User: What surface does this nanobody cover on its target, a Pseudomonadota TetR family transcriptional regulator C-terminal domain-containing protein?

Target: MTPAQAKATTQRPRAKPSRTPVPDEDPIKGQIRKSNENRILGAAEKVFARAGFGGATMAAIATASGLPKANLHYYFGSKEVLYRAVLARTLGDWLAPAQGIHADADPRTALEQYIRVKMALSAQRPDGSKVFANEMLHGAPVVKTILKTELRPLIVEKSAVIQGWIDAGRMAPVDATHLFFTIWAATQTYADFDVQVCAVLGRKALTAKDHARATEHVVSLLMRGCGL

Starting nanobody: QVQLQESGGGLVQAGGSLRLSCAASGTSISFYDMGWYRQAPGKERELVAGISTAGSTDYADSVKSRFTISRDNAKNTVYLQMNSLKPEDTAVYYCAAQSIIRLSKIYWGQGTQVTVSS

Modelled complex:
């Protein structure tokens, strides 16, 4: 007897939680202390985005976090562990909004909300996106396996949901998998390539008004492309 | 596909020690929060110990100071060192991995029996 198999019934010695998933719940992580970890990860994200992996130091991250360097070593041990943790958090934050794409959802509402959350993440958390983009540009040496084991199955599942909407006539035909690539490219450019965006717009940094205008543009264009 | 295989269970006298291992395949555990759960007959499965992707640990009160969770990402393995075992520690112990990408997704091992005799 091999696979884990929780069902919605009691009396199974191998528990698989069978209740409706709670999107933000992590029962393992919910028992792990997080307050200082989140401060350290936020600071590490900023330092890695600015200096790259090679240029980042635990001392610089400690300064950015407002915590002693000894605390960083206690929670994470090394720069390498911190870097993996930043990538992991970015991947989690990046893909969690896709949970709203499910068969029972309205296509307009689900896709619009997904795009809006992606735009908000680009505005609020640009450094995590930059760290991830740089990892991708170098061939994803740290995250390549997780792209295959976690990203691909998620996108296959969500593309099948979108294809079901297309087949039912609820949105225009599009390549569902390539729609995700288009959404990511259109939303993440405002984080990954903010220097270019600012140069074209004549800005030193993107303002809240700039982000709001960009958001309405991206939503409008992509939704029209989906016939929604 | 992520697979988890526990080993190291068995029969031990009260006060003794065991070390459980959980070997993962099909992914790198460095991107998973890892945990050990246990389920005694007639009881609900309970979290015994957890270790985050960042290495932070947490323990159920009933096992604090006696059990130690650790991870070796290079070997793709998680451990539970169980010391000062008591008869109430008797249970099937399960390794679990929480996906950071699909937050509702938990991967489970098959479990390994731990029996503590008095």
């Amino acid at each position: 007897m091999t696979p884990a198999q929780a069902k919605a019934t009691t009396q199974r010695p191998r528990a698989k939680p069978s209740r409706t998933p709670v999107p933000d719940e992590d029962p393992i992580k919910g028992q792990i202390r997080k307050s200082n970890e989140n401060r350290i990860l936020g600071a590490a994200e900023k330092v890695f985005a600015r200096a790259g992996f090679g240029g980042a130091t635990m001392a610089a991250i400690a300064t950015a976090s407002g915590l002693p360097k000894a605390n960083l070593h206690y929670y994470f041990g090394s720069k390498e562990v911190l870097y993996r943790a930043v990538l992991a958090r970015t991947l989690g934050d990046w893909l969690a909004p896709a949970q709203g794409i499910h068969a029972d959802a309205d296509p307009r509402t689900a896709l619009e909300q997904y795009i809006r959350v992606k735009m908000a993440l680009s505005a609020q958390r640009p450094d995590g996106s930059k760290v991830f983009a740089n990892e991708m540009l170098h061939g994803a040496p740290v995250v390549k396996t997780i792209l295959k084991t976690e990203l691909r199955p998620l996108i296959v599942e969500k593309s099948a949901v979108i294809q079901g909407w297309i087949d039912a006539g609820r949105m225009a035909p599009v390549d569902a998998t390539h729609l995700f690539f288009t959404i990511w490219a259109a939303t993440q450019t405002y984080a990954d390539f903010d220097v270019q965006v600012c140069a074209v717009l004549g800005r030193k940094a993107l303002t809240a008004k700039d982000h709001a205008r960009a958001t309405e543009h991206v939503v409008s264009l992509l939704m029209r492309g989906c016939g929604l | 596909q992520v697979q988890l295989q526990e080993s190291g269970g068995g029969l031990v006298q009260a006060g003794g020690s065991l070390r459980l291992s959980c070997a993962a395949s099909g992914t790198s555990i460095s991107f998973y929060d890892m945990g050990w759960y246990r389920q005694a007959p007639g009881k609900e499965r309970e979290l015994v110990a957890g270790i985050s992707t960042a290495g932070s640990t947490d323990y159920a009160d009933s096992v604090k100071s006696r059990f130690t969770i650790s991870r070796d990402n290079a070997k793709n393995t998680v451990y539970l060192q169980m010391n000062s075992l008591k008869p109430e520690d008797t249970a099937v112990y399960y390794c679990a991995a929480q996906s950071i990408i699909r937050l509702s997704k938990i991967y489970w091992g098959q479990g390994t029996q731990v029996t503590v005799s008095s």

Model: It covers a largely hydrophobic helical patch, including target A88, L91, L95 and I146, beside acidic E150, and reaches toward the N-terminal loop. Numbering is sequential along each chain, not an antibody scheme. All structures and binding effects here are computed, not measured.

User: The first mutant has S30→A in CDR1 and Q98→R in CDR3. S30 rests on target R84, and Q98 on target D26 and I28. What happens?

Model: The predicted effect is positive, so this becomes the baseline. The binder shifts, A30 stays against target R84, and R98 grazes target P23 and D24. Arginine may suit that acidic loop, though either mutation could be responsible.

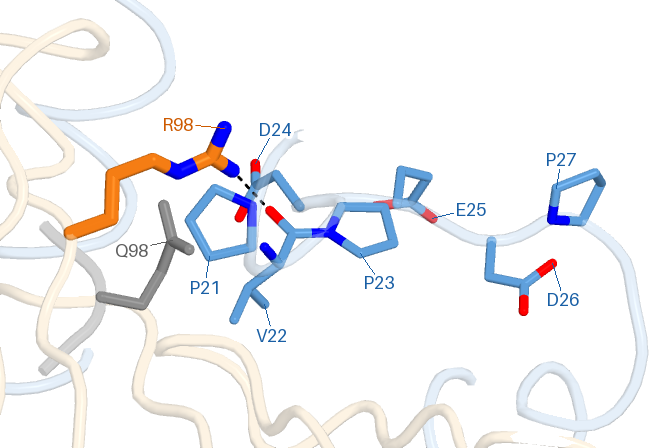
Q98→R near target P23, D24 and D26, with the old side chain gray, the new orange and target residues blue. Dashes in these pictures mark polar contacts in a single prediction; the discussion ignores those that don't recur across predictions.

User: What about S28→N and I51→V? S28 brushes target R84, while I51, in CDR2, has no stable contact.

Model: The pair is predicted to be neutral, and the baseline stays. N28 reaches target R84, V142 and I146, probably too lightly to matter. V51 remains out of contact.

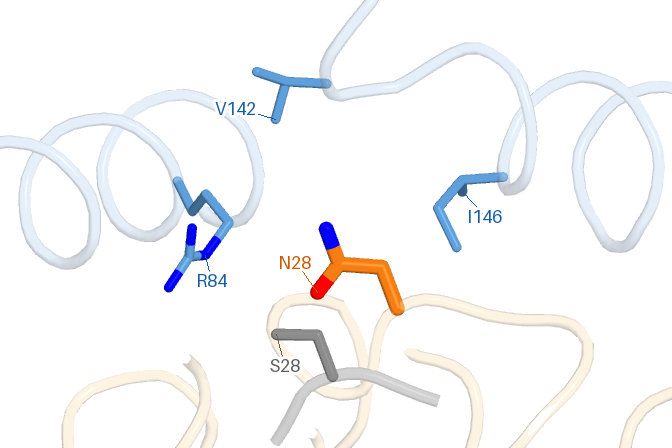
S28→N with target R84, V142 and I146.

User: Next come A30→W, G35→M, S56→N and R102→H. A30 meets target R84, G35 has no partner, and S56 skims target E37. R102 salt-bridges target E150, hydrogen-bonds to the T149 backbone and lies against P153 and L154.

Model: This mutant is predicted to be deleterious and cannot be placed reliably. Histidine is shorter than arginine and mostly uncharged, so losing the salt bridge is one plausible cause.

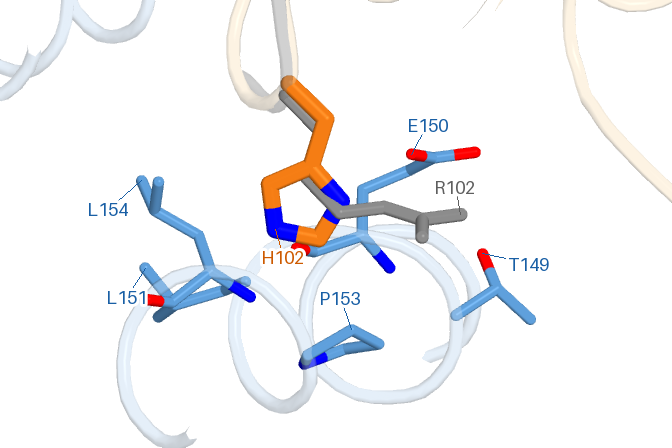
R102→H, overlaid on the baseline pose, near target T149, E150 and P153.

User: And G26→D with L103→I? G26 only grazes target T145, and L103 target A96 and Q99.

Model: The predicted effect is neutral, so neither is kept. D26 skims target T145 and T149, and I103 settles against target Q99, apparently minor adjustments at the rim.

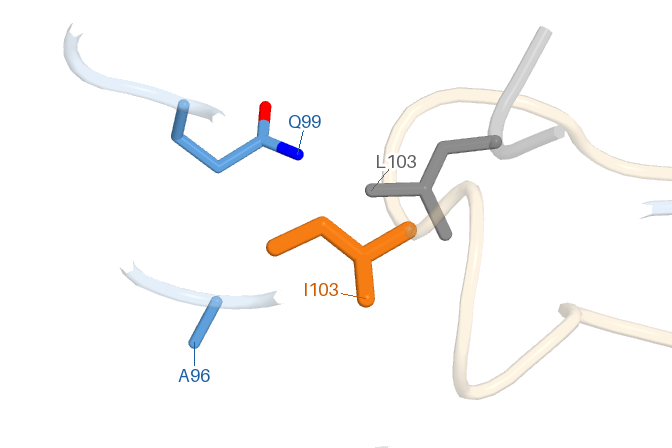
L103→I with target A96 and Q99.

User: How do G26→L, D33→S, S52→D and S99→L fare? G26 brushes target T145, D33 and S52 lack steady partners, and S99 hydrogen-bonds to target E150.

Model: Their predicted effect is strongly negative, with no dependable pose. Leucine cannot replace serine's hydrogen bond and may crowd the glutamate, though the other mutations could contribute.

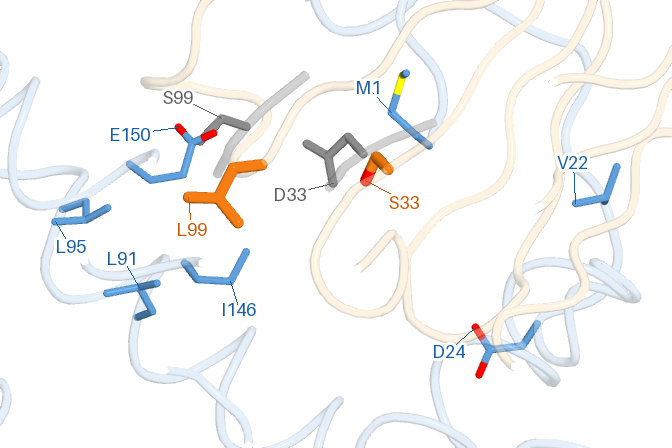
S99→L and D33→S, with target V22, D24 and E150.

User: Take S28→I and A54→L. S28 lightly contacts target R84, and A54, in CDR2, target E37.

Model: This pair is predicted to be strongly beneficial and becomes the baseline. In a shifted pose, I28 packs against target R84, V142 and I146, while L54 grazes target E37, N38 and L41. Binder Y59 also gains target P23. Isoleucine probably suits that greasy spot better than serine or asparagine, but its share is not isolated.

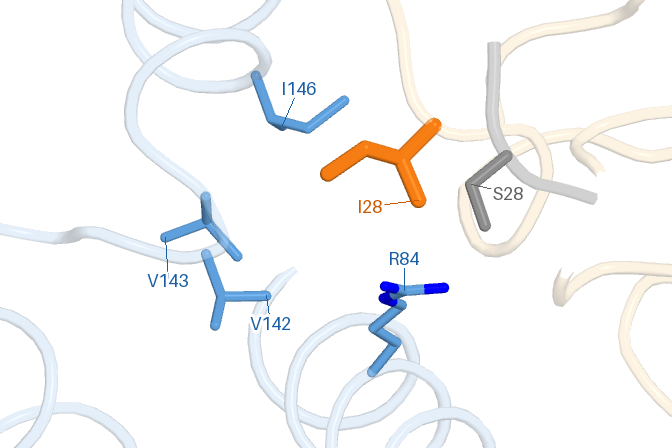
S28→I with target R84, V142 and I146.

User: What of F31→L, S56→Y, Y59→M and R98→W? F31 nestles among target L87, A88, L91, V143 and I146. S56 meets target R19, Y59 target P23, and R98 currently nothing steady.

Model: They are predicted to be highly deleterious, and the placement becomes uncertain. Leucine may underfill the hydrophobic pocket that holds the phenyl ring.

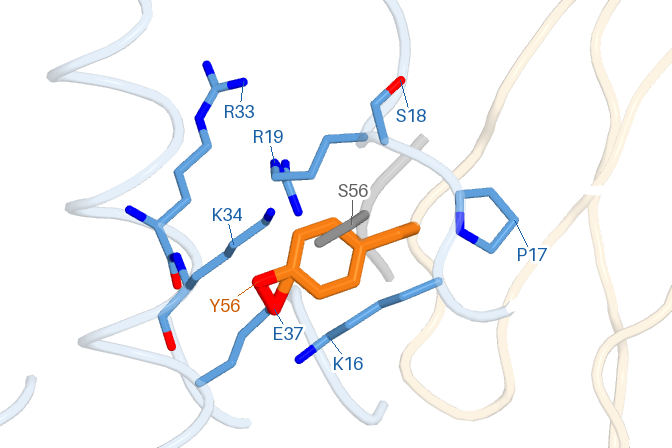
S56→Y near target R19, R33 and E37.

User: Now Y32→H, S56→R, Y59→F and I106→P. Y32 hydrogen-bonds to target E150, S56 and Y59 lean on target R19 and P23 respectively, and I106 is free.

Model: Here the predicted effect is strongly negative. H32 loses the hydrogen bond, R56 sits against like-charged target K34, F59 loses contact and P106 brushes target A8. Binder A30 also leaves target R84. Weaker polar anchoring and charge repulsion may both cost.

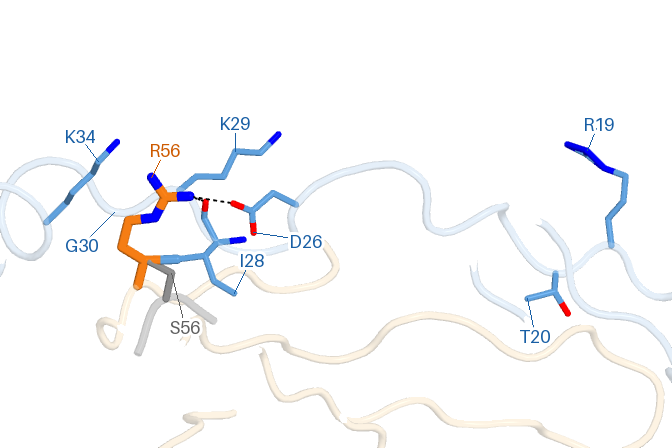
S56→R near target R19, I28 and K34.

User: Consider G26→N, D33→V, D58→N and L103→R. G26 skims target T145 and T149, D33 has no partner, D58 grazes target T20, and L103 rests on target Q99.

Model: The set is predicted to be beneficial and is carried forward as the baseline. V33 packs against target V22 and P23, and R103 adds a salt bridge to target D24. N26 keeps the light contacts, and N58 has none. As the pose shifts, binder Y37 and I106 meet target P21, and Y37 hydrogen-bonds to the target's T20 backbone. Shedding negative charge and adding a hydrophobe probably suit this acidic, proline-rich loop.

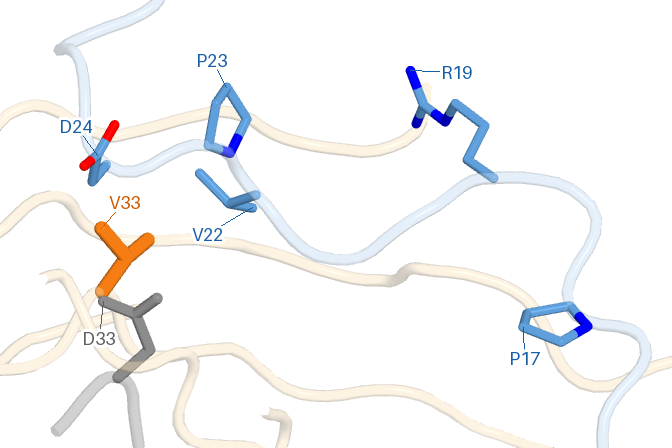
D33→V with target V22, P23 and D24.

User: What about R98→W, S99→R, I100→H and I101→A? R98 now holds target P21 and the V22 backbone, and S99 bonds to target E150. I100 covers target A88, and I101 target L91, L95, E150 and L154.

Model: A strongly negative effect is predicted, with no trustworthy pose. CDR3 probably loses hydrophobic packing and hydrogen bonds at once, so no single position takes the blame.

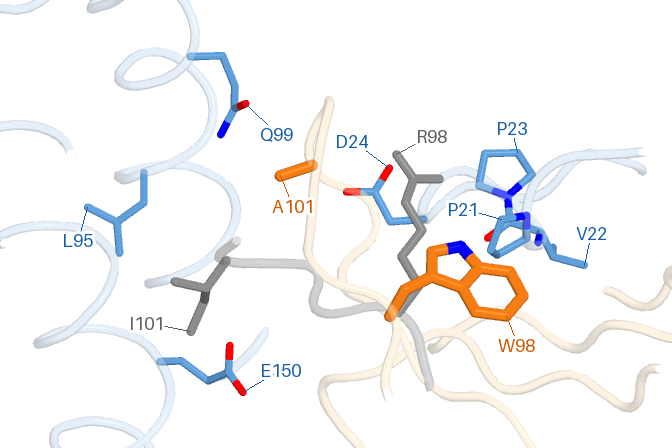
I101→A and R98→W, overlaid on the baseline pose, near target P21, V22, L95 and E150.

User: And L54→Y with N58→E? L54 now lies against target E37 and L41, while N58 is unengaged.

Model: These are predicted to be deleterious. Y54 keeps only target L41, E58 brushes target P23, and binder R103 loses its salt bridge. Returning negative charge beside the acidic loop may be unfavorable.

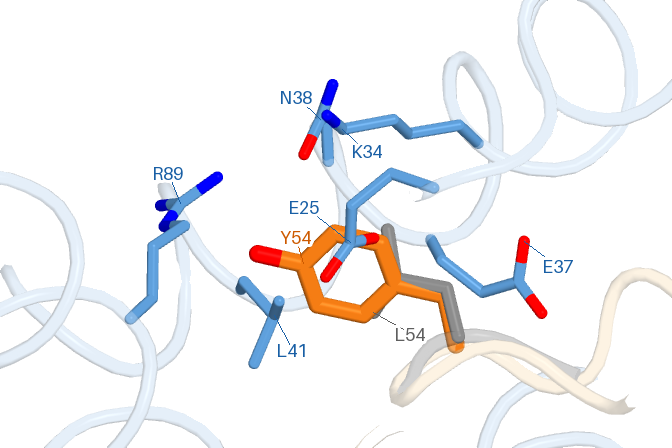
L54→Y near target E37, N38 and L41.

User: Next are N26→G, S52→T, L54→K and R98→Q. N26 grazes target T145 and T149, and S52 has no partner. L54 sits on target E37 and L41, and R98 on target P21 and V22.

Model: The predicted effect is negative. G26 keeps the light contacts, T52 meets target P23, K54 moves to target Q31, and Q98 only skims target V22. Binder Y37 and R103 lose their polar links to the loop, suggesting a looser grip there.

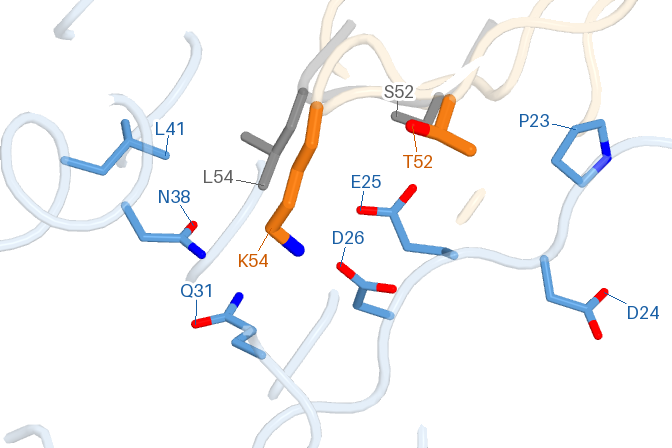
L54→K and S52→T, with target P23, Q31 and L41.

User: Suppose N26→G, L54→K and R98→Q come with T57→A instead? T57 brushes target I28.

Model: That too is predicted to be deleterious. K54 only grazes target R33, E37, N38 and L41, while A57 and Q98 lose contact. The same Y37 and R103 links vanish, which points toward the shared mutations without separating them.

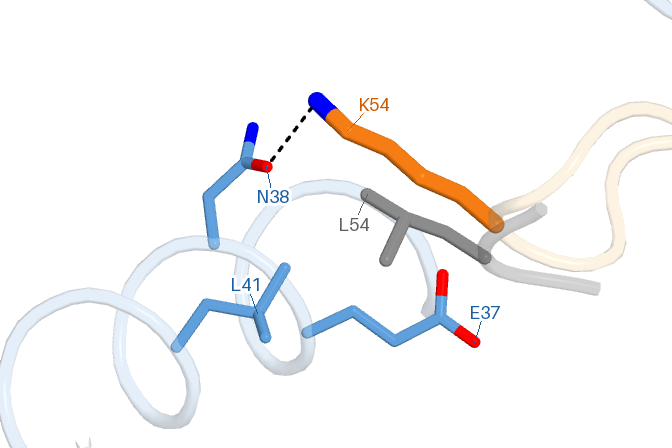
L54→K with target E37, N38 and L41.

User: How about F31→L, T53→A, S56→T and Y59→M? F31 fills its pocket around target L91, S56 skims target R33, and T53 and Y59 lack stable contacts.

Model: The mutant is predicted to be strongly deleterious. It docks differently, with L31 touching only target R84 and I146. T56 gains contacts, including a hydrogen bond to target E37, while A53 and M59 have none. Both mutants containing L31 fare poorly, hinting that the ring matters.

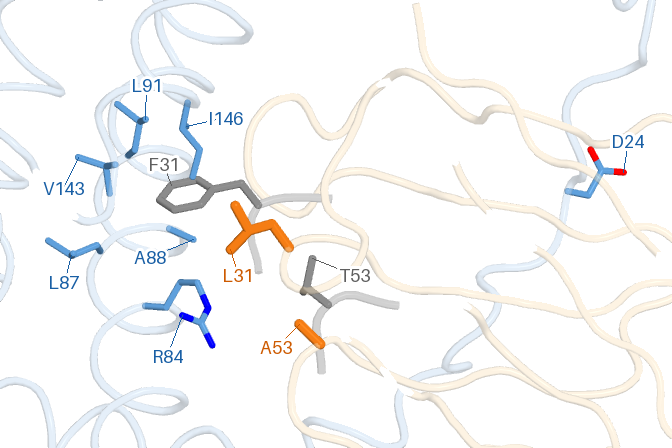
F31→L and T53→A, with target R84, L87, L91 and I146.

User: What do S52→A and T53→L do? Neither old residue steadily touches the target.

Model: Their predicted effect is negative. The binder takes another pose, with L53 brushing target V81, A85 and A88, and A52 free. The contacts do not explain the loss.

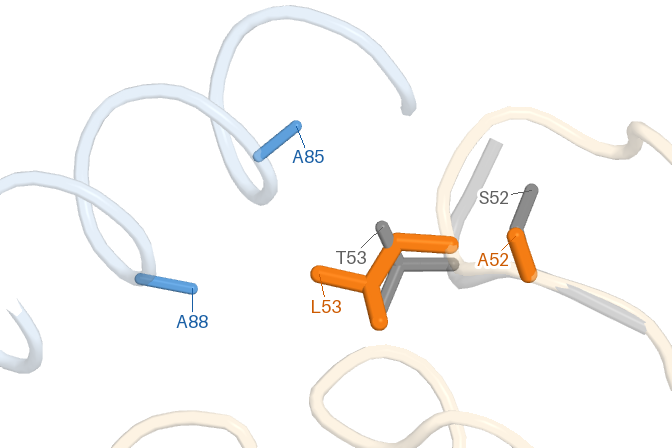
T53→L and S52→A near target A85 and A88, with the old binder overlaid on the new pose.

User: And Y32→W, L54→A, N58→K and Y59→W? Y32 bonds to target E150, L54 rests on target E37 and L41, and N58 and Y59 are free.

Model: They are predicted to be deleterious. W32 still touches target E150, but both its hydrogen bond and binder Y107's are gone. A54 no longer reaches target L41, and W59 is unengaged. K58 bonds to the target's D24 backbone, apparently too little to compensate.

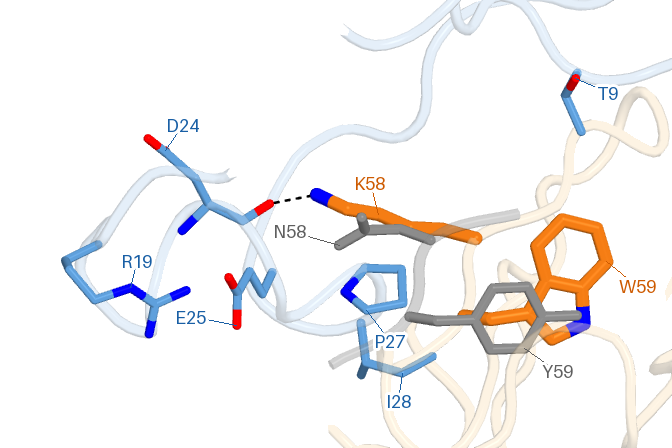
N58→K and Y59→W near target D24, E25 and P27.

User: Which design is best overall?

Model: The baseline carrying G26→N, S28→I, S30→A, D33→V, A54→L, D58→N, Q98→R and L103→R. It has a confidently modelled interface and is predicted to bind far better than the start.

Final nanobody: QVQLQESGGGLVQAGGSLRLSCAASNTIIAFYVMGWYRQAPGKERELVAGISTLGSTNYADSVKSRFTISRDNAKNTVYLQMNSLKPEDTAVYYCAARSIIRRSKIYWGQGTQVTVSS

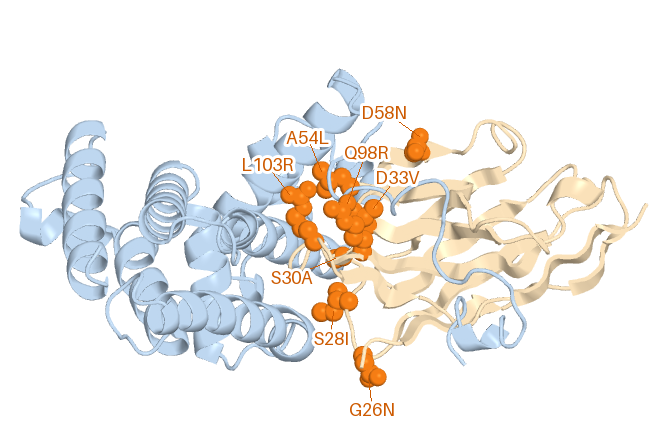
The final complex, with the target pale blue, the binder pale orange and side chains that differ from the start as orange spheres.

User: What does this target want from a binder?

Model: The predictions favor hydrophobic side chains on the helical patch: aromatic F31 and aliphatic I28, I100 and I101 from the binder, with L54 against target L41. Around target E150, they favor hydrogen-bond donors at binder Y32, S99 and Y107, plus R102's positive charge. The target's N-terminal loop suits nonpolar packing from binder V33, Y37 and I106, with arginines at 98 and 103.

They disfavor shrinking binder F31 or I101, replacing L54, disturbing the partners of target E150, and placing acids near target D24 or positive charge beside target K34. Since every mutant combines mutations, each single-position preference remains an inference.